# A minibinder for a glycoside hydrolase family 97 domain

The starting design is a 67-residue minibinder that lays its second strand alongside a strand of the target, a glycoside hydrolase family 97 N-terminal domain-containing protein from Flavobacterium anhuiense. All structures and binding outcomes here are predictions from modelling, not measurements.

Target sequence: MNIKFSICLLLVSFFKLNAQSVVKSPDGKLAVSVSVNKGIPQYSVTFNEKTFIEKSPLGLKTNAGDFSSGLALQANSIQNKIDESYQLRNIKKSSVHYTANEAVFSFTKEGRAALDVIFRVSNNNLAFKYKVYPQKETLSCVVQE

Starting design: GLRIYFYVFEGNIYVFIFIDEELEEEGPVPPPLLVVTEEDLERAPLSEEMLGFPWFSPEEVEEIRRQ

Computed backbone of the complex, before any changes:
């Protein structure tokens, strides 16, 4: 009898094909859930398992493009732990120690990269940033410089 | 309450949501779909709370402060 058959571990992945992901704070109290509903990216936030931010639109509209609909979430989100210390100059609090969990959600539109949303969730706050990719039909310009 | 800030730096749009430690039973109003205008791109000062995220290197923080 051989115990090097680890095939049982592969069965778990069958049930997680839907495009929904969760990132939690290090203490587990804040949780951000990201999903796509009929091409509309959405997120919600719970604190101690109670709704803190109801399901809300995650996309954005800009002068250069509309990233609020027609999106598909890529299945492989990247998740990292952040544990950093750095110095802030010219203030009484000259150092900061920051811990958070990071998740990168990548979206396509019409089969091309359209939007990355990067969440960082700490025990008492969350932040996310958008990285926008040029759409085919836009002039690829920062129109109002 | 809930404090929501955004900031644009070197082609990235950052959204910061700060949650008070004393969260009451009444949840905050959900944020609307973000619509970014040129005026928004020109006006978003970066607060000390936002500088507490390590999204910016110390050199970038100095550059931002000089503005």
């Amino acid at each position: 009898m051989n115990i090097k058959f680890s095939i049982c571990l592969l069965l778990v992945s069958f049930f997680k094909l839907n495009a929904q992901s969760v990132v939690k704070s290090p203490d587990g109290k804040l949780a951000v859930s990201v999903s796509v509903n009929k091409g509309i990216p959405q997120y919600s936030v719970t604190f101690n398992e109670k709704t803190f931010i109801e399901k809300s639109p995650l996309g954005l509209k800009t002068n250069a493009g509309d990233f609020s609909s027609g999106l598909a979430l890529q299945a492989n989100s990247i998740q990292n732990k952040i544990d950093e210390s750095y110095q802030l100059r010219n203030i009484k609090k000259s150092s900061v120690h920051y811990t958070a969990n990071e998740a990168v959600f990548s979206f396509t539109k019409e089969g091309r990269a359209a939007l990355d949303v990067i969440f960082r969730v700490s025990n008492n706050n969350l932040a996310f940033k958008y990285k926008v990719y040029p759409q085919k039909e836009t002039l690829s310009c920062v129109v109002q410089e | 309450g809930l404090r929501i800030y955004f900031y644009v730096f070197e082609g990235n749009i950052y959204v910061f949501i700060f949650i008070d430690e004393e969260l009451e039973e009444e949840g905050p109003v959900p944020p609307p779909l973000l619509v970014v205008t040129e005026e928004d791109l020109e006006r978003a000062p970066l607060s000390e709370e936002m500088l507490g995220f390590p999204w910016f290197s110390p050199e970038e923080v100095e550059e931002i402060r000089r503005q």

Binder Ile13, Val15 and Ile17 make backbone hydrogen bonds with target Tyr130, Phe128 and Leu126. One binder loop runs past target Lys61, while another sets its Phe53 and Trp55 around target Ala127. Each design below mutates the working design, the best so far, and is compared with it.

## The paired strand and its flanks

Q: What does Asn12Asp/Ile19Leu/Pro30Lys do?

A: It is predicted to improve binding and becomes the working design. Loop residue Lys30 rests on target Glu54 and hydrogen-bonds to the target's Lys55 backbone, where proline made only glancing contact. Binder Val29 gains backbone bonds to target Phe52 and Glu54. On the strand, Leu19 still touches target Leu30 and Phe52, and Asp12 remains peripheral. A better-seated loop may explain the gain, though no mutation is isolated.

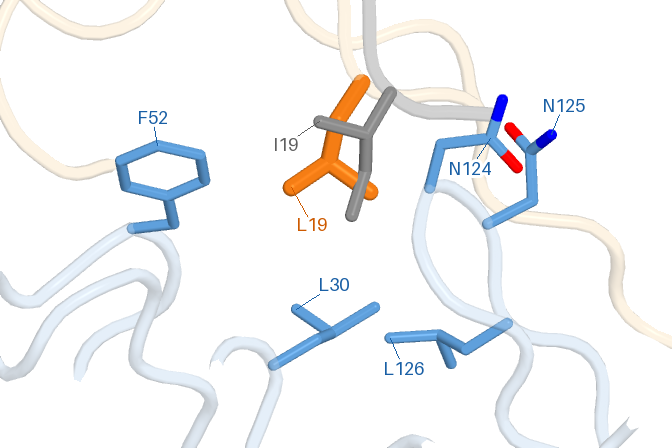
Ile19Leu near target Leu30 and Phe52, with the old side chain gray, the new one orange and target residues blue. The close-ups each come from a single predicted structure, whose polar contacts are dashed; some don't hold up in repeat predictions, and the text doesn't count them.

Q: How does Phe18Trp/Leu23Ile fare?

A: It ranks about the same and is not kept. The larger ring at strand position 18 meets target Asn125 as before, while helix residue Ile23 gives up leucine's contact with target Phe52.

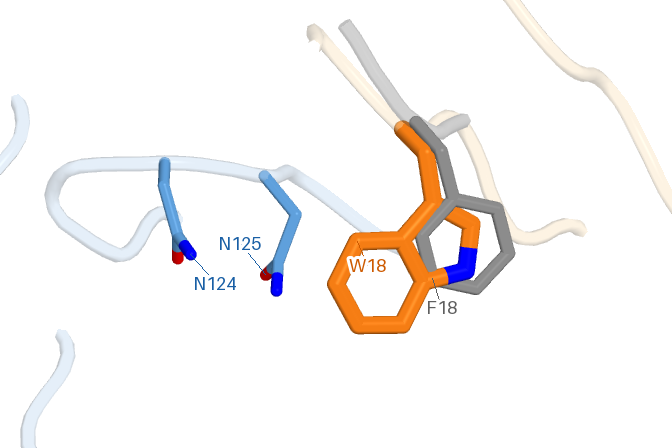
Phe18Trp beside target Asn124 and Asn125.

Q: What about Leu33Phe/Phe53Leu/Arg66Tyr?

A: Predicted binding is essentially unchanged, so the working design stays. Phe33 covers the same target patch as leucine: Pro57, Gly59, Lys61 and Ser68. Leu53 keeps target Tyr98 and Asn125 but loses Leu126 and Ala127. Neither residue at helix position 66 makes lasting contact.

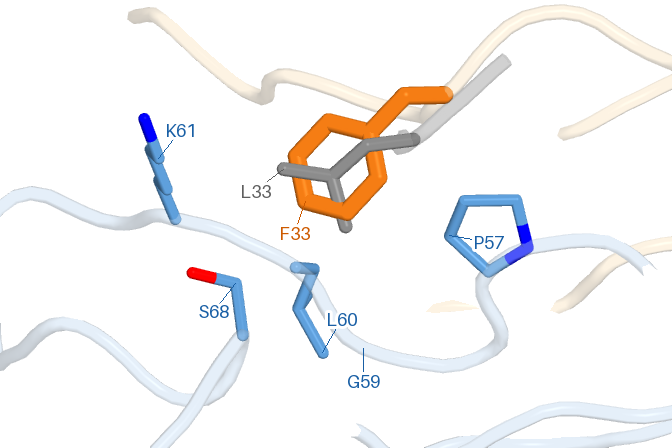
Leu33Phe against target Pro57, Gly59, Lys61 and Ser68.

## The loops and the first helix

Q: What follows from Val36Phe/Gly52Asn?

A: This design is predicted to bind better and is carried forward. Phe36 keeps valine's backbone bond to target Lys61 and adds packing on target Leu60 and Thr62. Asn52 loses glycine's backbone bond to target Tyr86, so the ring's extra buried surface is the likelier, though unproven, cause.

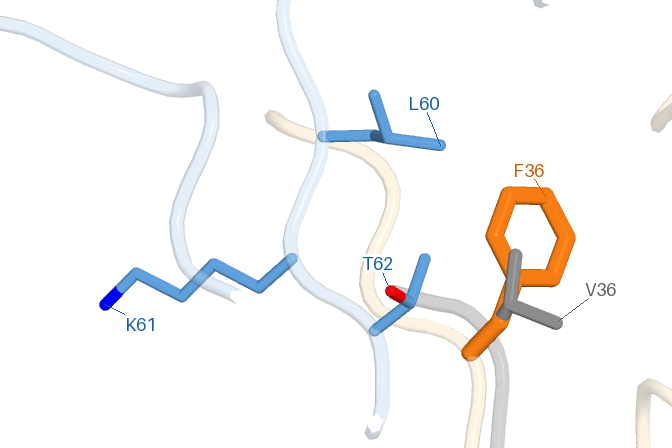
Val36Phe by target Leu60, Lys61 and Thr62.

Q: How does Pro31Leu/Leu33Pro/Glu38Asp compare?

A: It ranks worse and is dropped. Leu31 adds a backbone bond to target Ser56, and helix residue Asp38 hydrogen-bonds to target Asn63. Pro33, however, retains only target Pro57 from leucine's broad patch, which may outweigh those gains.

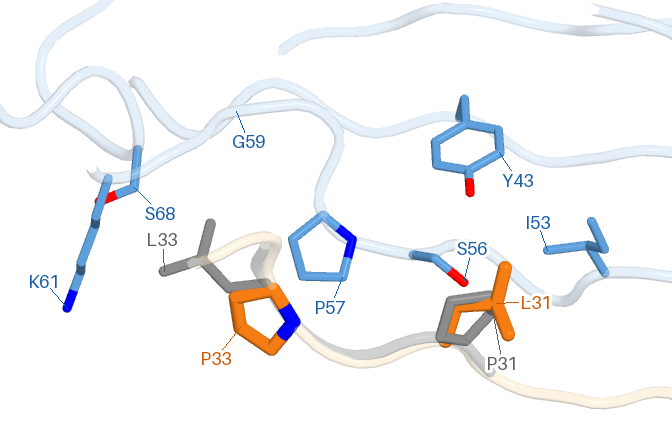
Leu33Pro and Pro31Leu near target Ile53, Ser56, Pro57 and Lys61.

Q: What does Glu24Leu do alone?

A: It is predicted to impair binding and is not kept. Glu24, in the first helix, touched target Phe52 and made a backbone bond to target Lys50. Leucine adds contact with target Phe47 and Asn124, but that bond goes and the binder shifts, breaking a salt bridge between binder Asp12 and target Lys129. The local packing apparently fails to repay the disturbance.

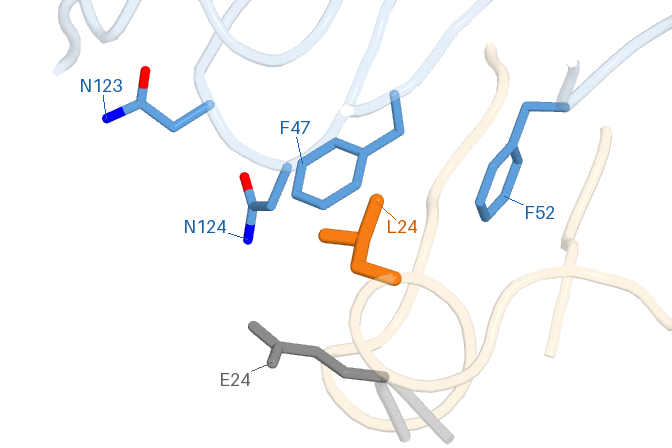
Glu24Leu near target Phe47, Phe52 and Asn124, with the old binder laid onto the new pose.

## Side chains along the strand and loops

Q: What happens with Ile13Val/Val35Phe?

A: Predicted binding is far worse, and the design is discarded. Strand residue Val13 still meets target Tyr130, and loop residue Phe35 still meets target Lys61. Yet the binder shifts, with its Val15 leaving target Tyr130 and its Phe36 leaving target Thr62. The contacts do not reveal which mutation is responsible.

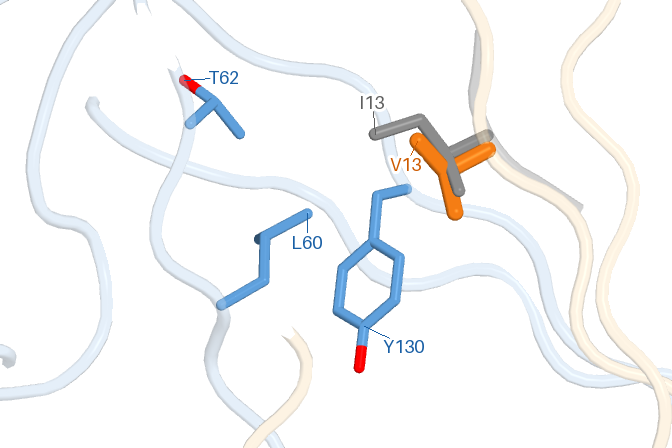
Ile13Val by target Leu60, Thr62 and Tyr130.

Q: And with Phe18Leu/Lys30Arg/Phe36Tyr?

A: This combination ranks far worse and is set aside. Leu18 still touches target Asn125, but Arg30 lacks lysine's packing on target Glu54 and its bond to target Lys55. Tyr36 keeps target Leu60 while losing Thr62 and the backbone bond to Lys61. Its hydroxyl may fit poorly here, although any of the mutations could contribute.

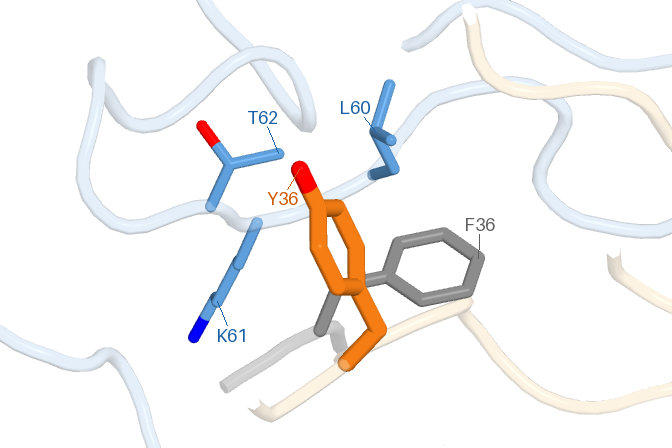
Phe36Tyr by target Leu60, Lys61 and Thr62.

Q: How does Leu19Phe/Leu34Gln fare?

A: It is predicted to bind worse, leaving the working design unchanged. Phe19 extends its contacts to target Asn124 and Asn125, and the binder shifts. Gln34 loses leucine's packing on target Tyr130 and its backbone bond to target Lys61. A polar amide plausibly suits this hydrophobic spot poorly.

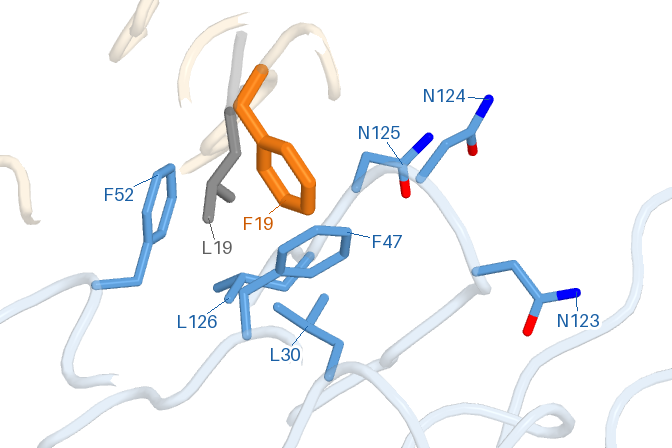
Leu19Phe among target Leu30, Phe52, Asn124 and Asn125.

Q: What does Glu24Asp/Leu33Gln/Phe53Leu bring?

A: It brings a large drop in predicted binding and is not adopted. The shorter Asp24 loses target Phe52 and the bond to target Lys50. Gln33 hydrogen-bonds to the target's Gly59 backbone but covers less of leucine's patch, and Leu53 keeps only target Tyr98. Since Phe53Leu also appeared in a design that held level, it is unlikely to be the whole cause.

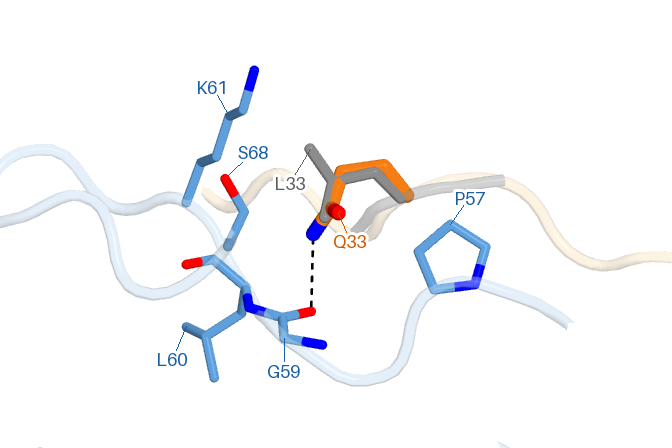
Leu33Gln against target Pro57, Gly59, Lys61 and Ser68.

Q: What is the effect of Ile17Val/Leu34Ile?

A: The pair ranks far worse and is dropped. Val17 keeps its strand pairing with target Leu126 but, one carbon shorter, no longer reaches target Ile53. Ile34 preserves leucine's contacts and adds target Leu60. A gap at position 17 is a plausible cause, but isoleucine's branching could also strain the loop.

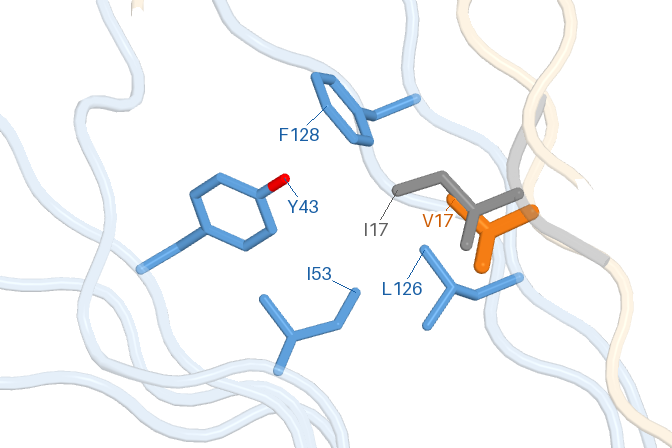
Ile17Val among target Ile53, Leu126 and Phe128.

## The loops on either side of the strand

Q: What does Phe53Thr do alone?

A: Binding is predicted to be worse, so phenylalanine stays. Its ring lay across target Tyr98, Asn125, Leu126 and Ala127, whereas Thr53 offers just a backbone bond to target Tyr86. A small polar side chain seems unable to cover this surface.

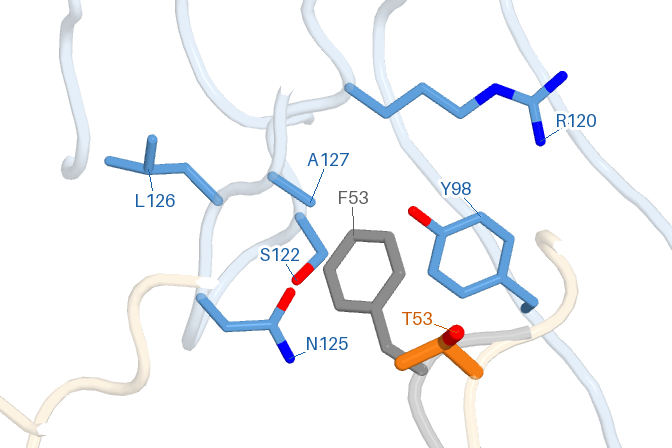
Phe53Thr near target Tyr98, Asn125, Leu126 and Ala127.

Q: How does Pro31Leu/Leu33Glu/Ser57Thr compare?

A: It ranks worse and is not kept. Leu31 again bonds to target Ser56, and loop position 57 makes no lasting contact either way. Glu33 forms a salt bridge with target Lys61 and a hydrogen bond with target Ser68, but sits near the negative target Asp66. Repulsion and reduced hydrophobic cover may outweigh those polar bonds.

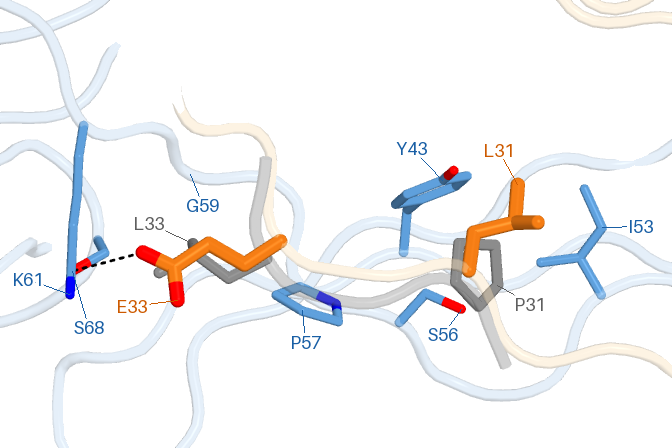
Leu33Glu and Pro31Leu near target Ser56, Pro57, Lys61 and Ser68.

Q: What about Glu24Trp/Pro54Phe?

A: The ranking hardly moves, and the working design stands. Trp24 touches target Phe47 and Phe52 but lacks the bond to target Lys50. Loop residue Phe54 keeps proline's partners, target Tyr86 and Tyr98, adding target Val96 and a backbone bond to Tyr86. Gains and losses may cancel.

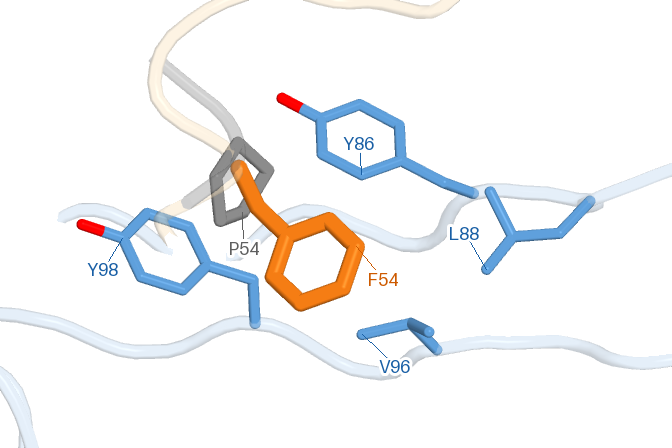
Pro54Phe among target Tyr86, Val96 and Tyr98.

Q: What does Pro31Leu/Glu38Asp do?

A: It is predicted to bind better and becomes the working design. Leu31 keeps proline's contact with target Ile53 and, having a backbone NH, can hydrogen-bond to target Ser56. Asp38 bonds to target Asn63, which glutamate only grazed, although binder Lys30 loses its bond to target Lys55. The same pair ranked worse alongside Leu33Pro, which identifies that proline as the liability.

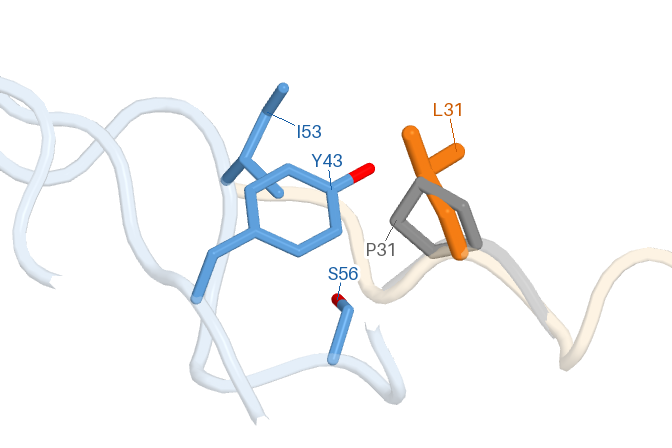
Pro31Leu by target Tyr43, Ile53 and Ser56.

Q: How does Leu34Phe fare alone?

A: It ranks better and is carried forward. Phe34 retains the backbone bond to target Lys61 but loses leucine's packing on target Tyr130. A ring could suit these hydrophobic surroundings, but the contacts do not explain the gain.

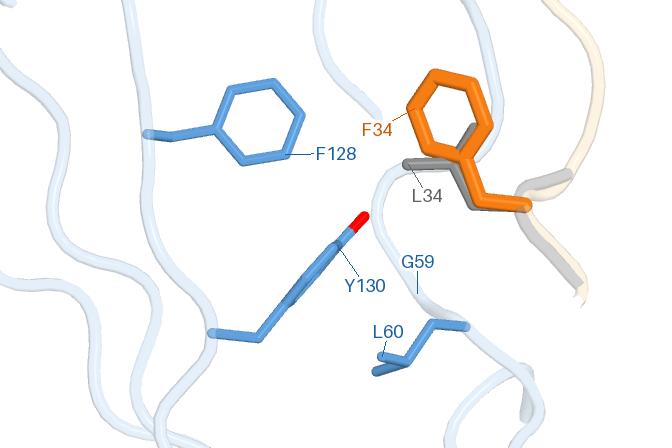
Leu34Phe near target Gly59, Leu60, Phe128 and Tyr130.

Q: What does Trp55Tyr do alone?

A: It is predicted to impair binding, so tryptophan stays. Trp55 spans target Ile118, Arg120, Ala127, Phe128 and Lys129. Tyrosine hydrogen-bonds to the target's Ile118 backbone but stops packing on Ile118 and Lys129, and binder Phe56 loses its backbone bond to target Tyr98. The broader indole probably fills this site better.

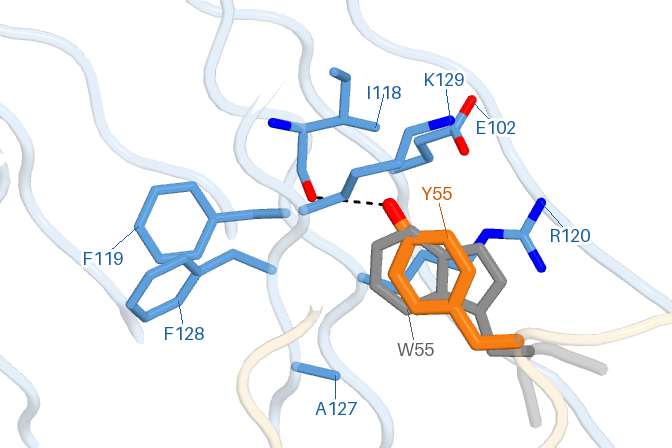
Trp55Tyr among target Ile118, Arg120, Ala127 and Lys129.

Q: And Phe34Leu/Trp55Tyr/Ser57Thr?

A: This design ranks far worse and is discarded. Leu34 regains target Tyr130. Tyr55 reaches target Lys129 this time but still does not pack on target Ile118, and Thr57 loses the contact serine now makes with target Tyr86. The drop is consistent with the separate results favoring Phe34 and Trp55.

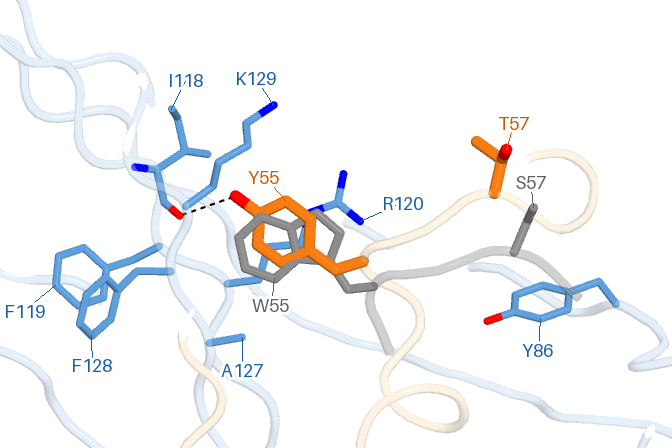
Trp55Tyr and Ser57Thr near target Tyr86, Ile118, Arg120 and Lys129.

## What this target wants

The best design overall carries Asn12Asp/Ile19Leu/Pro30Lys/Pro31Leu/Leu34Phe/Val36Phe/Glu38Asp/Gly52Asn. It is predicted to bind far better than the start, with a confidently modelled interface.

Final design: GLRIYFYVFEGDIYVFIFLDEELEEEGPVKLPLFVFTDEDLERAPLSEEMLNFPWFSPEEVEEIRRQ

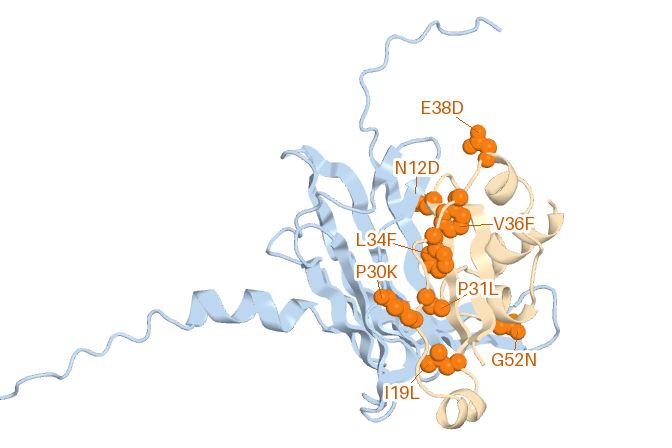
The final complex, with the target pale blue, the binder pale orange and side chains that differ from the start as orange spheres.

The predictions favor a binder strand paired with target Leu126 through Tyr130, carrying hydrophobic Ile13, Val15 and Ile17. Beside it, they favor a loop whose backbone bonds to target Phe52, Glu54, Ser56 and Lys61. That loop does best with leucine at 31, a large hydrophobic residue at 33 and phenylalanine at 34 and 36, followed by Asp38 for target Asn63. Across the strand, they favor bulky hydrophobic cover at binder position 53 and tryptophan at 55.

The clearest mutations to avoid are Leu33Pro, Glu24Leu, Phe53Thr and Trp55Tyr. Shortening binder Ile13 or Ile17, placing polar residues at 33 or 34, and using tyrosine at 36 also look unfavorable, though each was tested only in combination.